The binder covers a surface of the BrnT family toxin from Pseudomonadota that is made up of the C-terminal helix and tail, the adjoining strands, and loops bearing acidic side chains. The binder is an antibody Fv, whose heavy- and light-chain residues are marked HC and LC; unmarked residues belong to the target. Numbering is sequential along each chain. All structures and binding outcomes here are computed, and none comes from an experiment.

Target sequence: MELEYDHDKDVRNLAKHGVSLAEASRLESDTLLAWEDRRKHYGEPRMAGLALMNDRLYSVVHVERGARRRIISLRKANRREVNRYASEN

Starting Fv: VH: EVQLVQSGAEVKKPGESLKISCKGSGYSLSYFIVGWVRQMPGKGLEWMGMILLVESFIRYSPSFQGQVTISADKSITTAYLQWSSLKASDTAMYYCARKRYLRGSLTLDPWGQGTLVTVSS VL: DIVMTQTPLSSPVTLGQPASISCRSSQSLLKSGGSNRLSWLQQRPGQPPRLLIYKVSNRFSGVPDRFSGSGAGTDFTLKISRVEAEDVGVYYCMQSLQLPLTFGGGTKVEIK

Each step modifies the template, the best design up to that point.

## Step 1

HC Ile33→Gln + LC Leu99→Val alters a CDR-H1 residue that rests against target Ala86 and a CDR-L3 residue that grazes Ser87 and Asn89. Predicted binding is improved, and the variant becomes the template. HC Gln33 still meets Ala86, while LC Val99 only brushes Asn89. Elsewhere, HC Arg59 gains a hydrogen bond to the Ser87 backbone and HC Arg100 a salt bridge to Asp30, although HC Met50 and HC Arg103 lose contacts. The benefit may be indirect and cannot be assigned to either change.

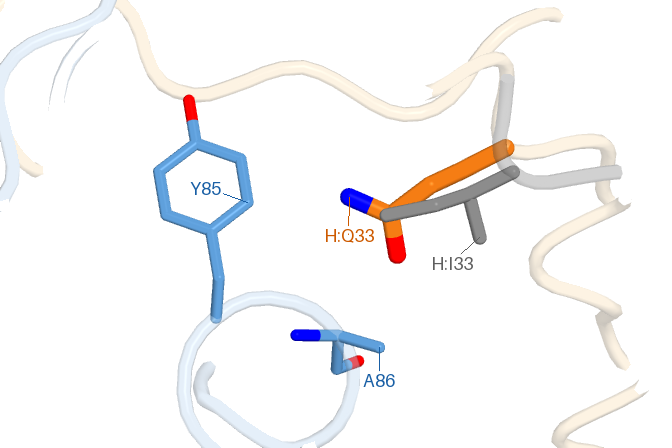
HC Ile33→Gln beside target Tyr85 and Ala86, with the old side chain gray, the new one orange and target residues blue. In every panel, a dashed line is a polar contact in that particular model; the text goes by what most predictions agree on, which may be fewer bonds.

## Step 2

In HC Ser28→Arg + HC Leu29→Phe + HC Ser105→His, the first two residues, in CDR-H1, lightly touch target Asp55; the third, in CDR-H3, has no stable contact. The variant is predicted to bind better and is carried forward. The pose shifts, HC Arg28 forms a salt bridge with Asp55, and HC Tyr31 reaches Glu28 and the backbone of Asn54 and Asp55. HC Phe29 makes no lasting contact, HC His105 skims Asn89, and some contacts with Ser87 and Glu88 disappear. Closer engagement of the acidic loops plausibly explains the joint effect.

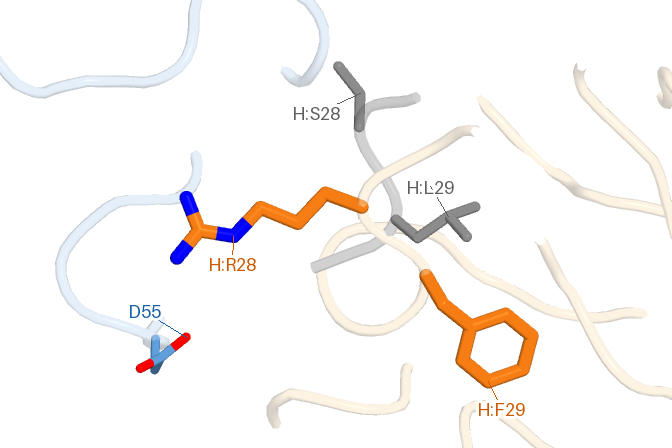
HC Ser28→Arg + HC Leu29→Phe near target Asp55, with the old binder superposed on the new pose.

## Step 3

LC Lys31→His + LC Gly33→Gln + LC Ser96→Glu spans CDR-L1 and CDR-L3. LC Lys31 lies against target Asn89 and hydrogen-bonds to its backbone, LC Gly33 grazes Arg38, and the LC Ser96 backbone bonds to Asn89. Predicted affinity is lower, so the template stays. LC Gln33 reaches Trp35 and the Glu36 backbone, and LC Glu96 keeps the backbone bond, but LC His31 scarcely meets Asn89. A looser hold on the C-terminus, or more negative charge beside it, may outweigh the new contacts.

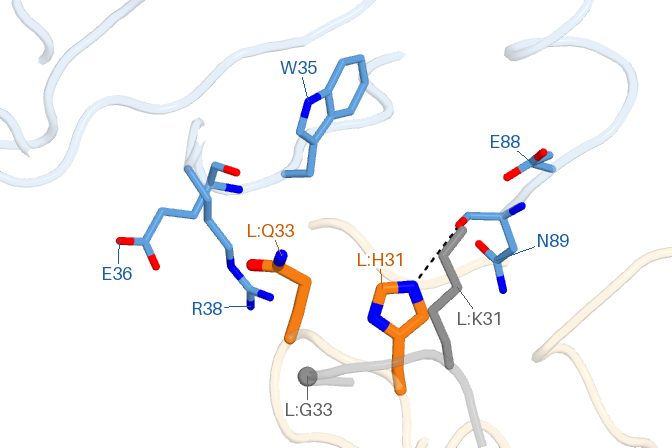
LC Lys31→His + LC Gly33→Gln with target Trp35, Glu36, Arg38, Glu88 and Asn89.

## Step 4

HC Arg28→Lys swaps the cation paired with target Asp55 for a shorter one. Predicted binding is essentially unchanged, and arginine is retained. The lysine loses the salt bridge and only brushes Glu28, which suggests that this particular bridge is dispensable in the current template.

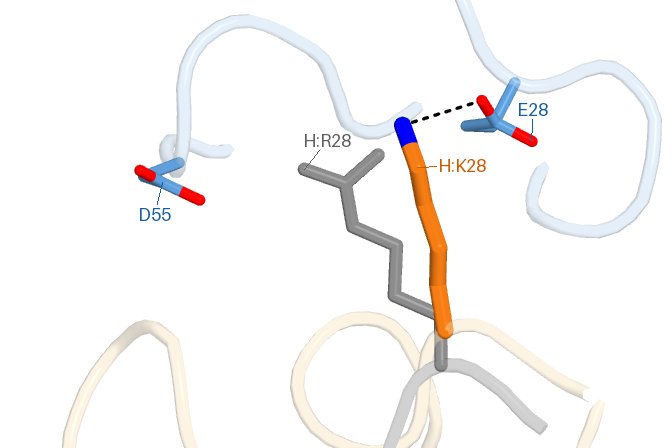
HC Arg28→Lys near target Glu28 and Asp55.

## Step 5

HC Val54→Asn replaces a CDR-H2 side chain nestled against target Leu52 and Asp55. The variant is predicted to bind far worse and is dropped. No reliable pose emerges, so its contacts are unknown. A likely cause is the cost of burying a polar amide against leucine, where valine offers a nonpolar surface.

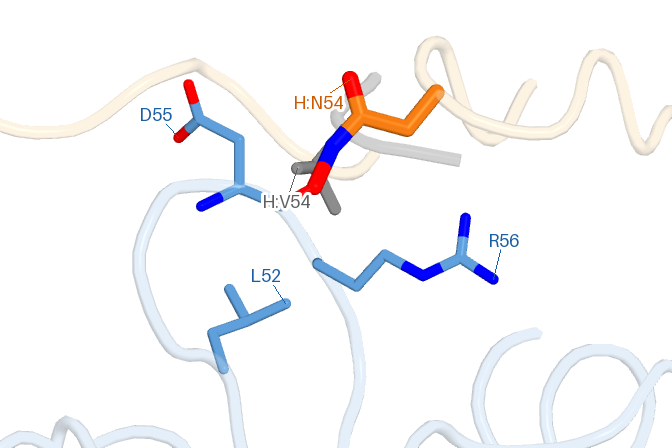
HC Val54→Asn beside target Leu52, Asp55 and Arg56.

## Step 6

HC Tyr31→Val + HC Gln33→Leu + HC Glu55→Asp involves both CDR-H1 and CDR-H2. HC Tyr31 contacts target Glu28, Leu52, Met53 and Asp55 and bonds to the loop backbone, while HC Gln33 grazes Tyr85 and Ala86. HC Glu55 pairs with Arg56, bonds to the Leu57 backbone and lies against Leu57 and Val82. Predicted binding is sharply reduced, and the changes are discarded. The complex cannot be modelled with confidence. Shorter side chains at HC positions 31 and 55 may fall short of their partners, but no change is isolated.

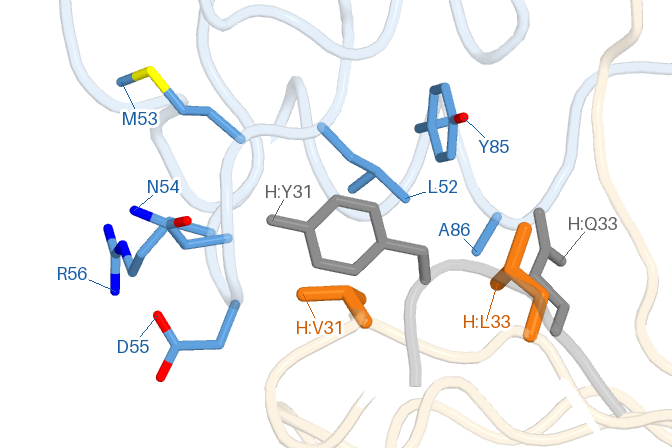
HC Tyr31→Val + HC Gln33→Leu with target Leu52 through Arg56, Tyr85 and Ala86.

## Step 7

HC Leu52→Thr + HC Gly104→Gln + HC His105→Ile affects a CDR-H2 leucine that leans on target Tyr85 and two CDR-H3 residues at the edge of Asn89. The combination is predicted to diminish binding greatly and is not kept. With no dependable pose, the cause is open: threonine offers the aromatic ring less nonpolar surface, and replacing glycine could strain CDR-H3.

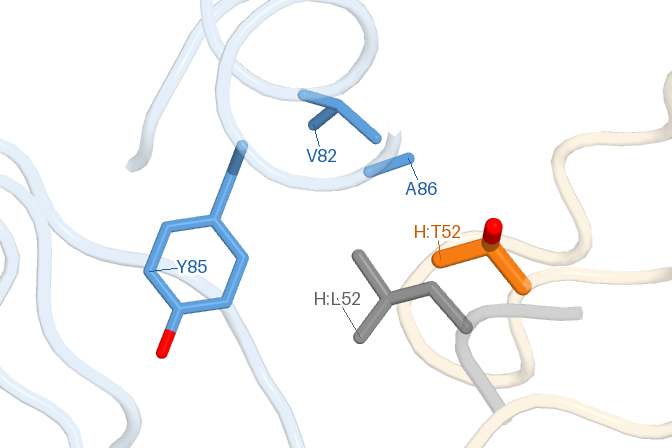
HC Leu52→Thr beside target Val82, Tyr85 and Ala86.

## Step 8

HC Ser56→Thr adds a methyl group to a CDR-H2 residue with no persistent target contact. Predicted affinity is about the same, and the template stands. Threonine also stays clear of the target, which probably explains the tolerance. New contacts elsewhere, from HC Arg28 to Glu28 and HC Tyr101 to Glu88, bring no evident benefit.

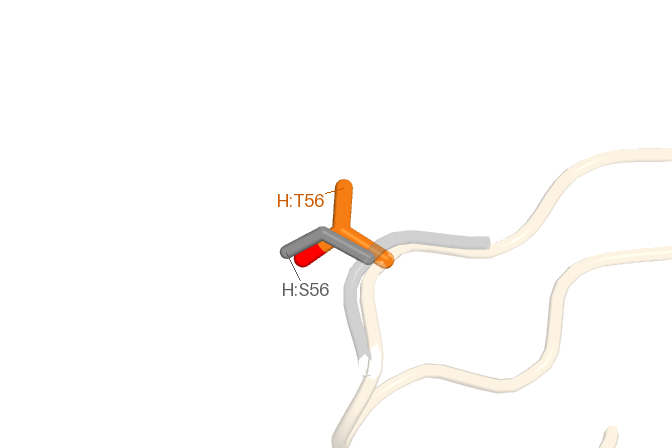
HC Ser56→Thr, with no target residue near enough to be drawn.

## Step 9

HC His105→Ala removes a CDR-H3 ring that only skims target Asn89. This leaves predicted binding effectively unchanged, and histidine stays. Alanine makes the same marginal contact, so the ring appears to contribute little.

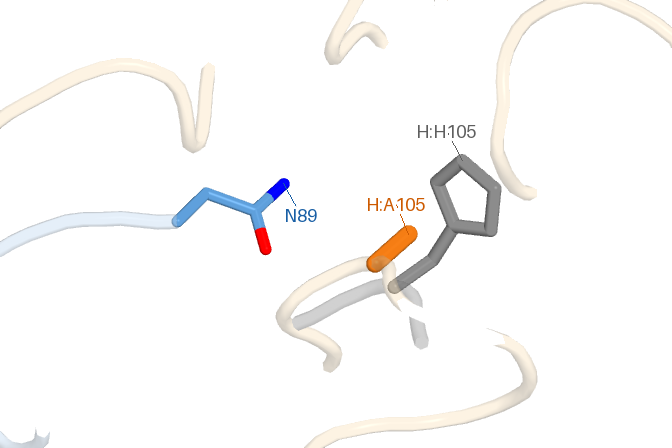
HC His105→Ala near target Asn89.

## Step 10

HC Val54→His + HC Glu55→Phe places rings where valine meets target Leu52 and Asp55 and glutamate engages Arg56, Leu57 and Val82. Predicted affinity is much lower, and the pair is set aside. No trustworthy pose is obtained. Bulky side chains may crowd the strands, and phenylalanine cannot supply the salt bridge or the backbone hydrogen bond.

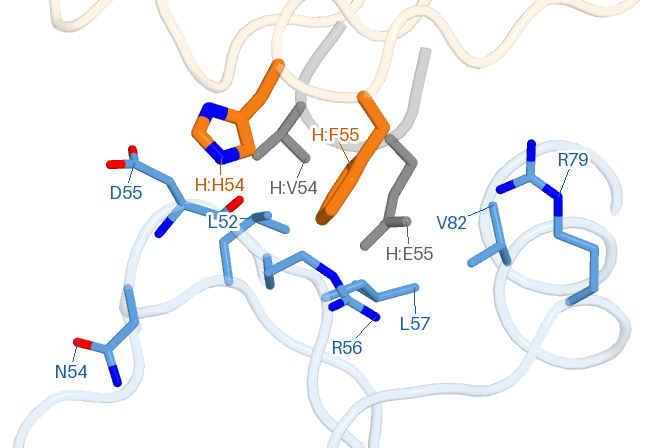
HC Val54→His + HC Glu55→Phe superposed on the earlier pose, with target residues including Leu52, Asp55, Arg56, Leu57 and Val82.

## Step 11

HC Gln33→Ile + LC Val56→Ala + LC Val99→Leu reverses step 1 and trims a CDR-L2 residue lacking steady target contact. HC Gln33 lightly touches target Tyr85 and Ala86, and LC Val99 sits against Ser87. The variant is predicted to bind about as well as the template, which is retained. HC Ile33 rests on Tyr85 and LC Leu99 on Ser87. The step 1 changes may matter less since the pose shifted, although the third change clouds the comparison.

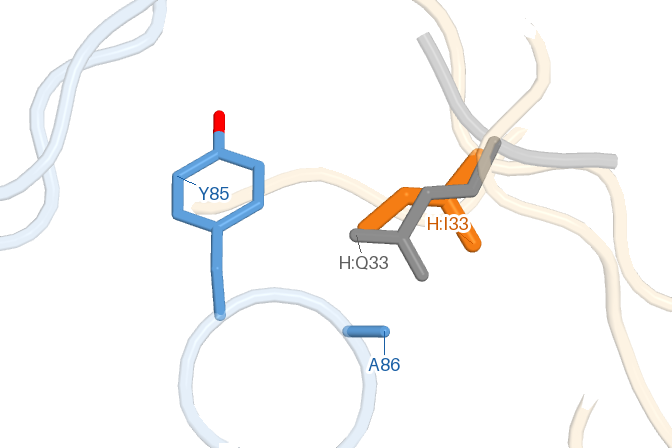
HC Gln33→Ile beside target Tyr85 and Ala86.

## Step 12

HC Tyr31→Lys replaces the aromatic residue that contacts target Glu28, Leu52, Met53 and Asp55 and bonds to the Asn54 and Asp55 backbone. The change is predicted to boost binding and enters the template. HC Lys31 lies along Glu28 and Thr31 and forms salt bridges with Glu28 and Asp30, while HC Arg28 also pairs with Glu28. A flexible cation seems to suit this acidic loop well enough to outweigh the lost tyrosine contacts.

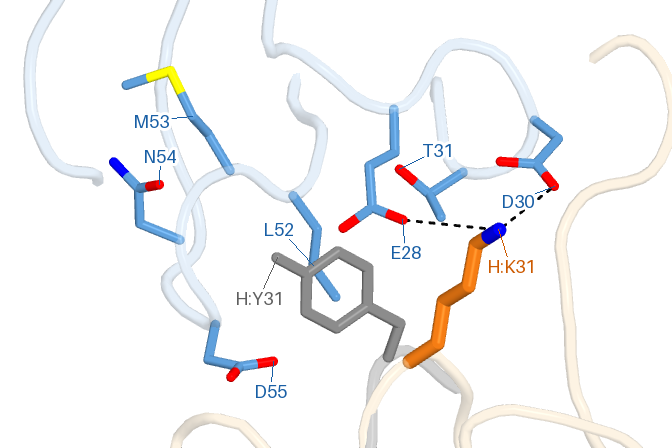
HC Tyr31→Lys with target Glu28, Asp30, Thr31 and Leu52 through Asp55.

## Step 13

HC Glu55→Gln + HC Phe57→Leu alters the partner of target Arg56 and Leu57, along with a CDR-H2 ring covering Val82, Asn83 and Ala86. Predicted binding is about the same, and neither change is adopted. HC Gln55 loses the salt bridge but still bonds to the Leu57 backbone, and HC Leu57 still covers Val82 and Asn83. Reach and hydrogen bonding may therefore matter more than charge at HC position 55.

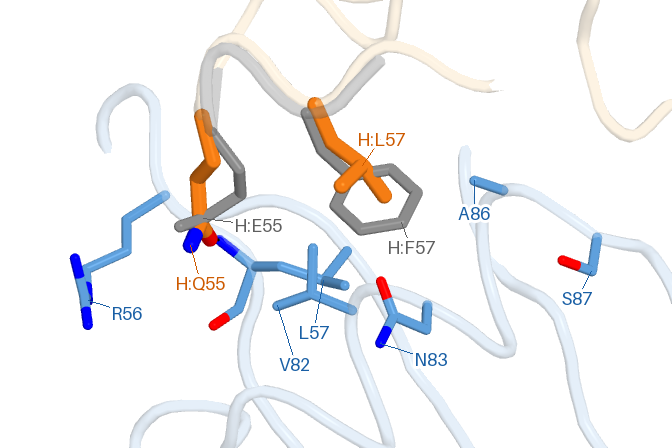
HC Glu55→Gln + HC Phe57→Leu with target Arg56, Leu57, Val82, Asn83, Ala86 and Ser87.

## Step 14

HC Gln33→Asp introduces an acid where glutamine grazes target Tyr85 and Ala86. Predicted affinity is far lower, so glutamine remains. The variant has no convincing pose. The slight original contacts do not explain so large an effect; a carboxylate may be costly to shield from water against this uncharged part of the helix.

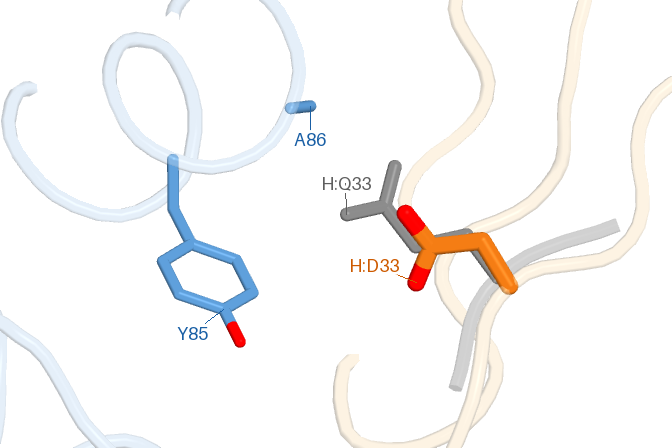
HC Gln33→Asp beside target Tyr85 and Ala86.

## Step 15

In HC Arg28→Ser + HC Tyr101→His, the arginine bridges target Glu28 and Asp55, while the CDR-H3 tyrosine lies against Leu33 and Tyr85 and bonds to the Tyr85 backbone. The variant is predicted to bind worse and is not carried forward. HC Ser28 makes no stable contact, whereas HC His101 preserves the tyrosine's contacts and adds Asn89. Lost charge pairing is a plausible cause, though the smaller ring may also contribute.

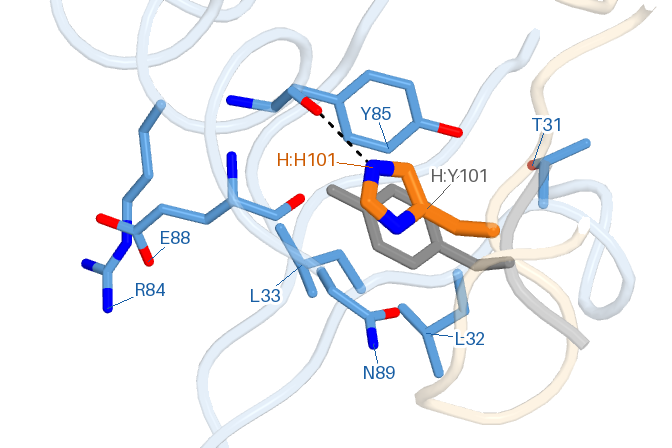
HC Tyr101→His among target residues including Leu33, Tyr85 and Asn89.

## Step 16

HC Tyr101→Phe removes only the hydroxyl from the residue contacting target Leu33 and Tyr85. Predicted binding is reduced, and tyrosine is kept. Phenylalanine touches Leu33 and Asn89 but loses both the packing against Tyr85 and the bond to its backbone. The hydroxyl probably anchors the ring beside the helix.

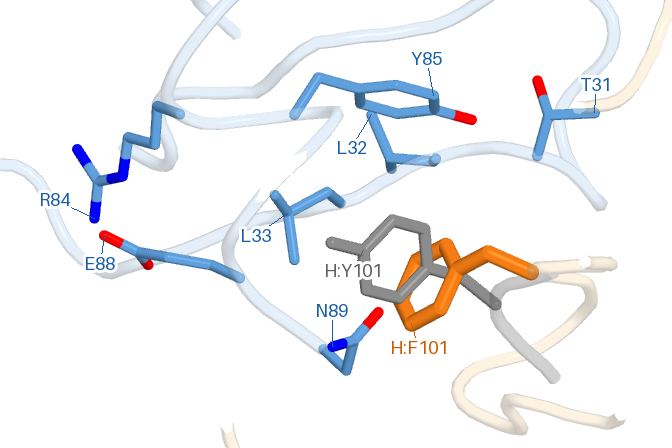
HC Tyr101→Phe among target residues including Leu33, Tyr85 and Asn89.

## Step 17

HC Arg28→Ser + HC Lys31→Tyr restores the starting residues at positions that together pair with target Glu28, Asp30 and Asp55. This is predicted to diminish binding severely, and the template is retained. No pose can be assigned with confidence. Removing both cations likely leaves CDR-H1 poorly matched to the acidic loops.

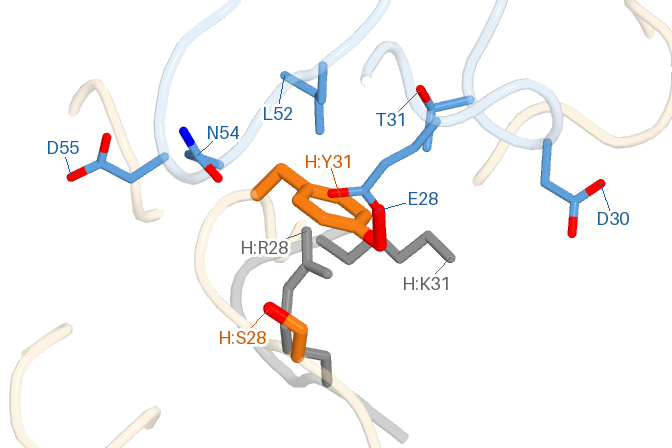
HC Arg28→Ser + HC Lys31→Tyr with target Glu28, Asp30, Thr31, Leu52, Asn54 and Asp55.

## Step 18

HC Ser30→Thr + LC Gly33→Asp + LC Val99→Glu changes a CDR-H1 serine that brushes target Leu52 and Asp55, a glycine grazing Arg38 and a valine resting on Ser87. Predicted affinity is lower, and the changes are left out. HC Thr30 gains a hydrogen bond to Asp55, LC Asp33 finds no steady partner, and LC Glu99 still meets Ser87. These contacts do not explain the loss, though added negative charge near the acidic C-terminal tail might.

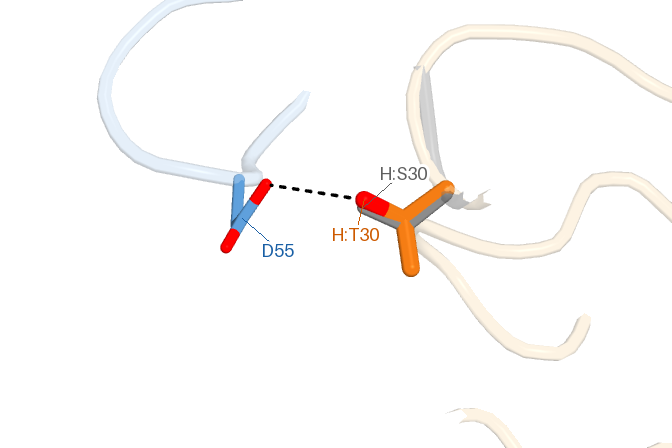
HC Ser30→Thr near target Asp55.

## Final design and target preferences

The best design is the template from step 12, carrying HC Ser28→Arg + HC Leu29→Phe + HC Tyr31→Lys + HC Ile33→Gln + HC Ser105→His + LC Leu99→Val. It is predicted to bind far better than the starting Fv, and its interface is modelled with moderate confidence.

Final Fv: VH: EVQLVQSGAEVKKPGESLKISCKGSGYRFSKFQVGWVRQMPGKGLEWMGMILLVESFIRYSPSFQGQVTISADKSITTAYLQWSSLKASDTAMYYCARKRYLRGHLTLDPWGQGTLVTVSS VL: DIVMTQTPLSSPVTLGQPASISCRSSQSLLKSGGSNRLSWLQQRPGQPPRLLIYKVSNRFSGVPDRFSGSGAGTDFTLKISRVEAEDVGVYYCMQSLQVPLTFGGGTKVEIK

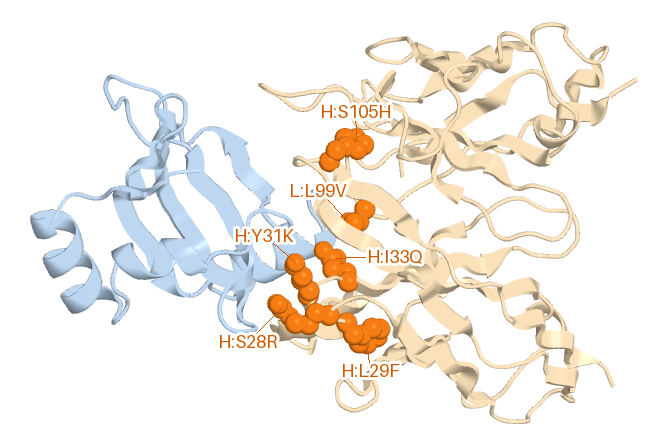
The final complex, with the target pale blue, the binder pale orange and side chains that differ from the start as orange spheres.

The predictions favor an interface carried mainly by the heavy chain, with long cationic side chains at HC positions 28 and 31 facing target Glu28, Asp30 and Asp55. HC Lys31 has the clearest support, since its benefit appears as a single change. Against the strands, they favor a compact nonpolar residue at HC position 54 and a side chain at HC position 55 that can bond to the Leu57 backbone, either glutamate or glutamine.

Along the helix, the preferred model places nonpolar HC Met50, HC Leu52 and HC Phe57 over Val82, Tyr85 and Ala86, with hydrogen bonds from HC Arg59 and HC Lys99, although none of these is tested alone. At HC position 101, tyrosine is preferred to phenylalanine, apparently because it combines ring packing with a bond to the Tyr85 backbone.

The predictions disfavor aspartate at HC position 33, asparagine at HC position 54, paired rings at HC positions 54 and 55, and loss of both CDR-H1 cations. Less certainly, because the evidence comes from combined changes, they also disfavor new acidic residues in the light-chain loops near the target's C-terminus.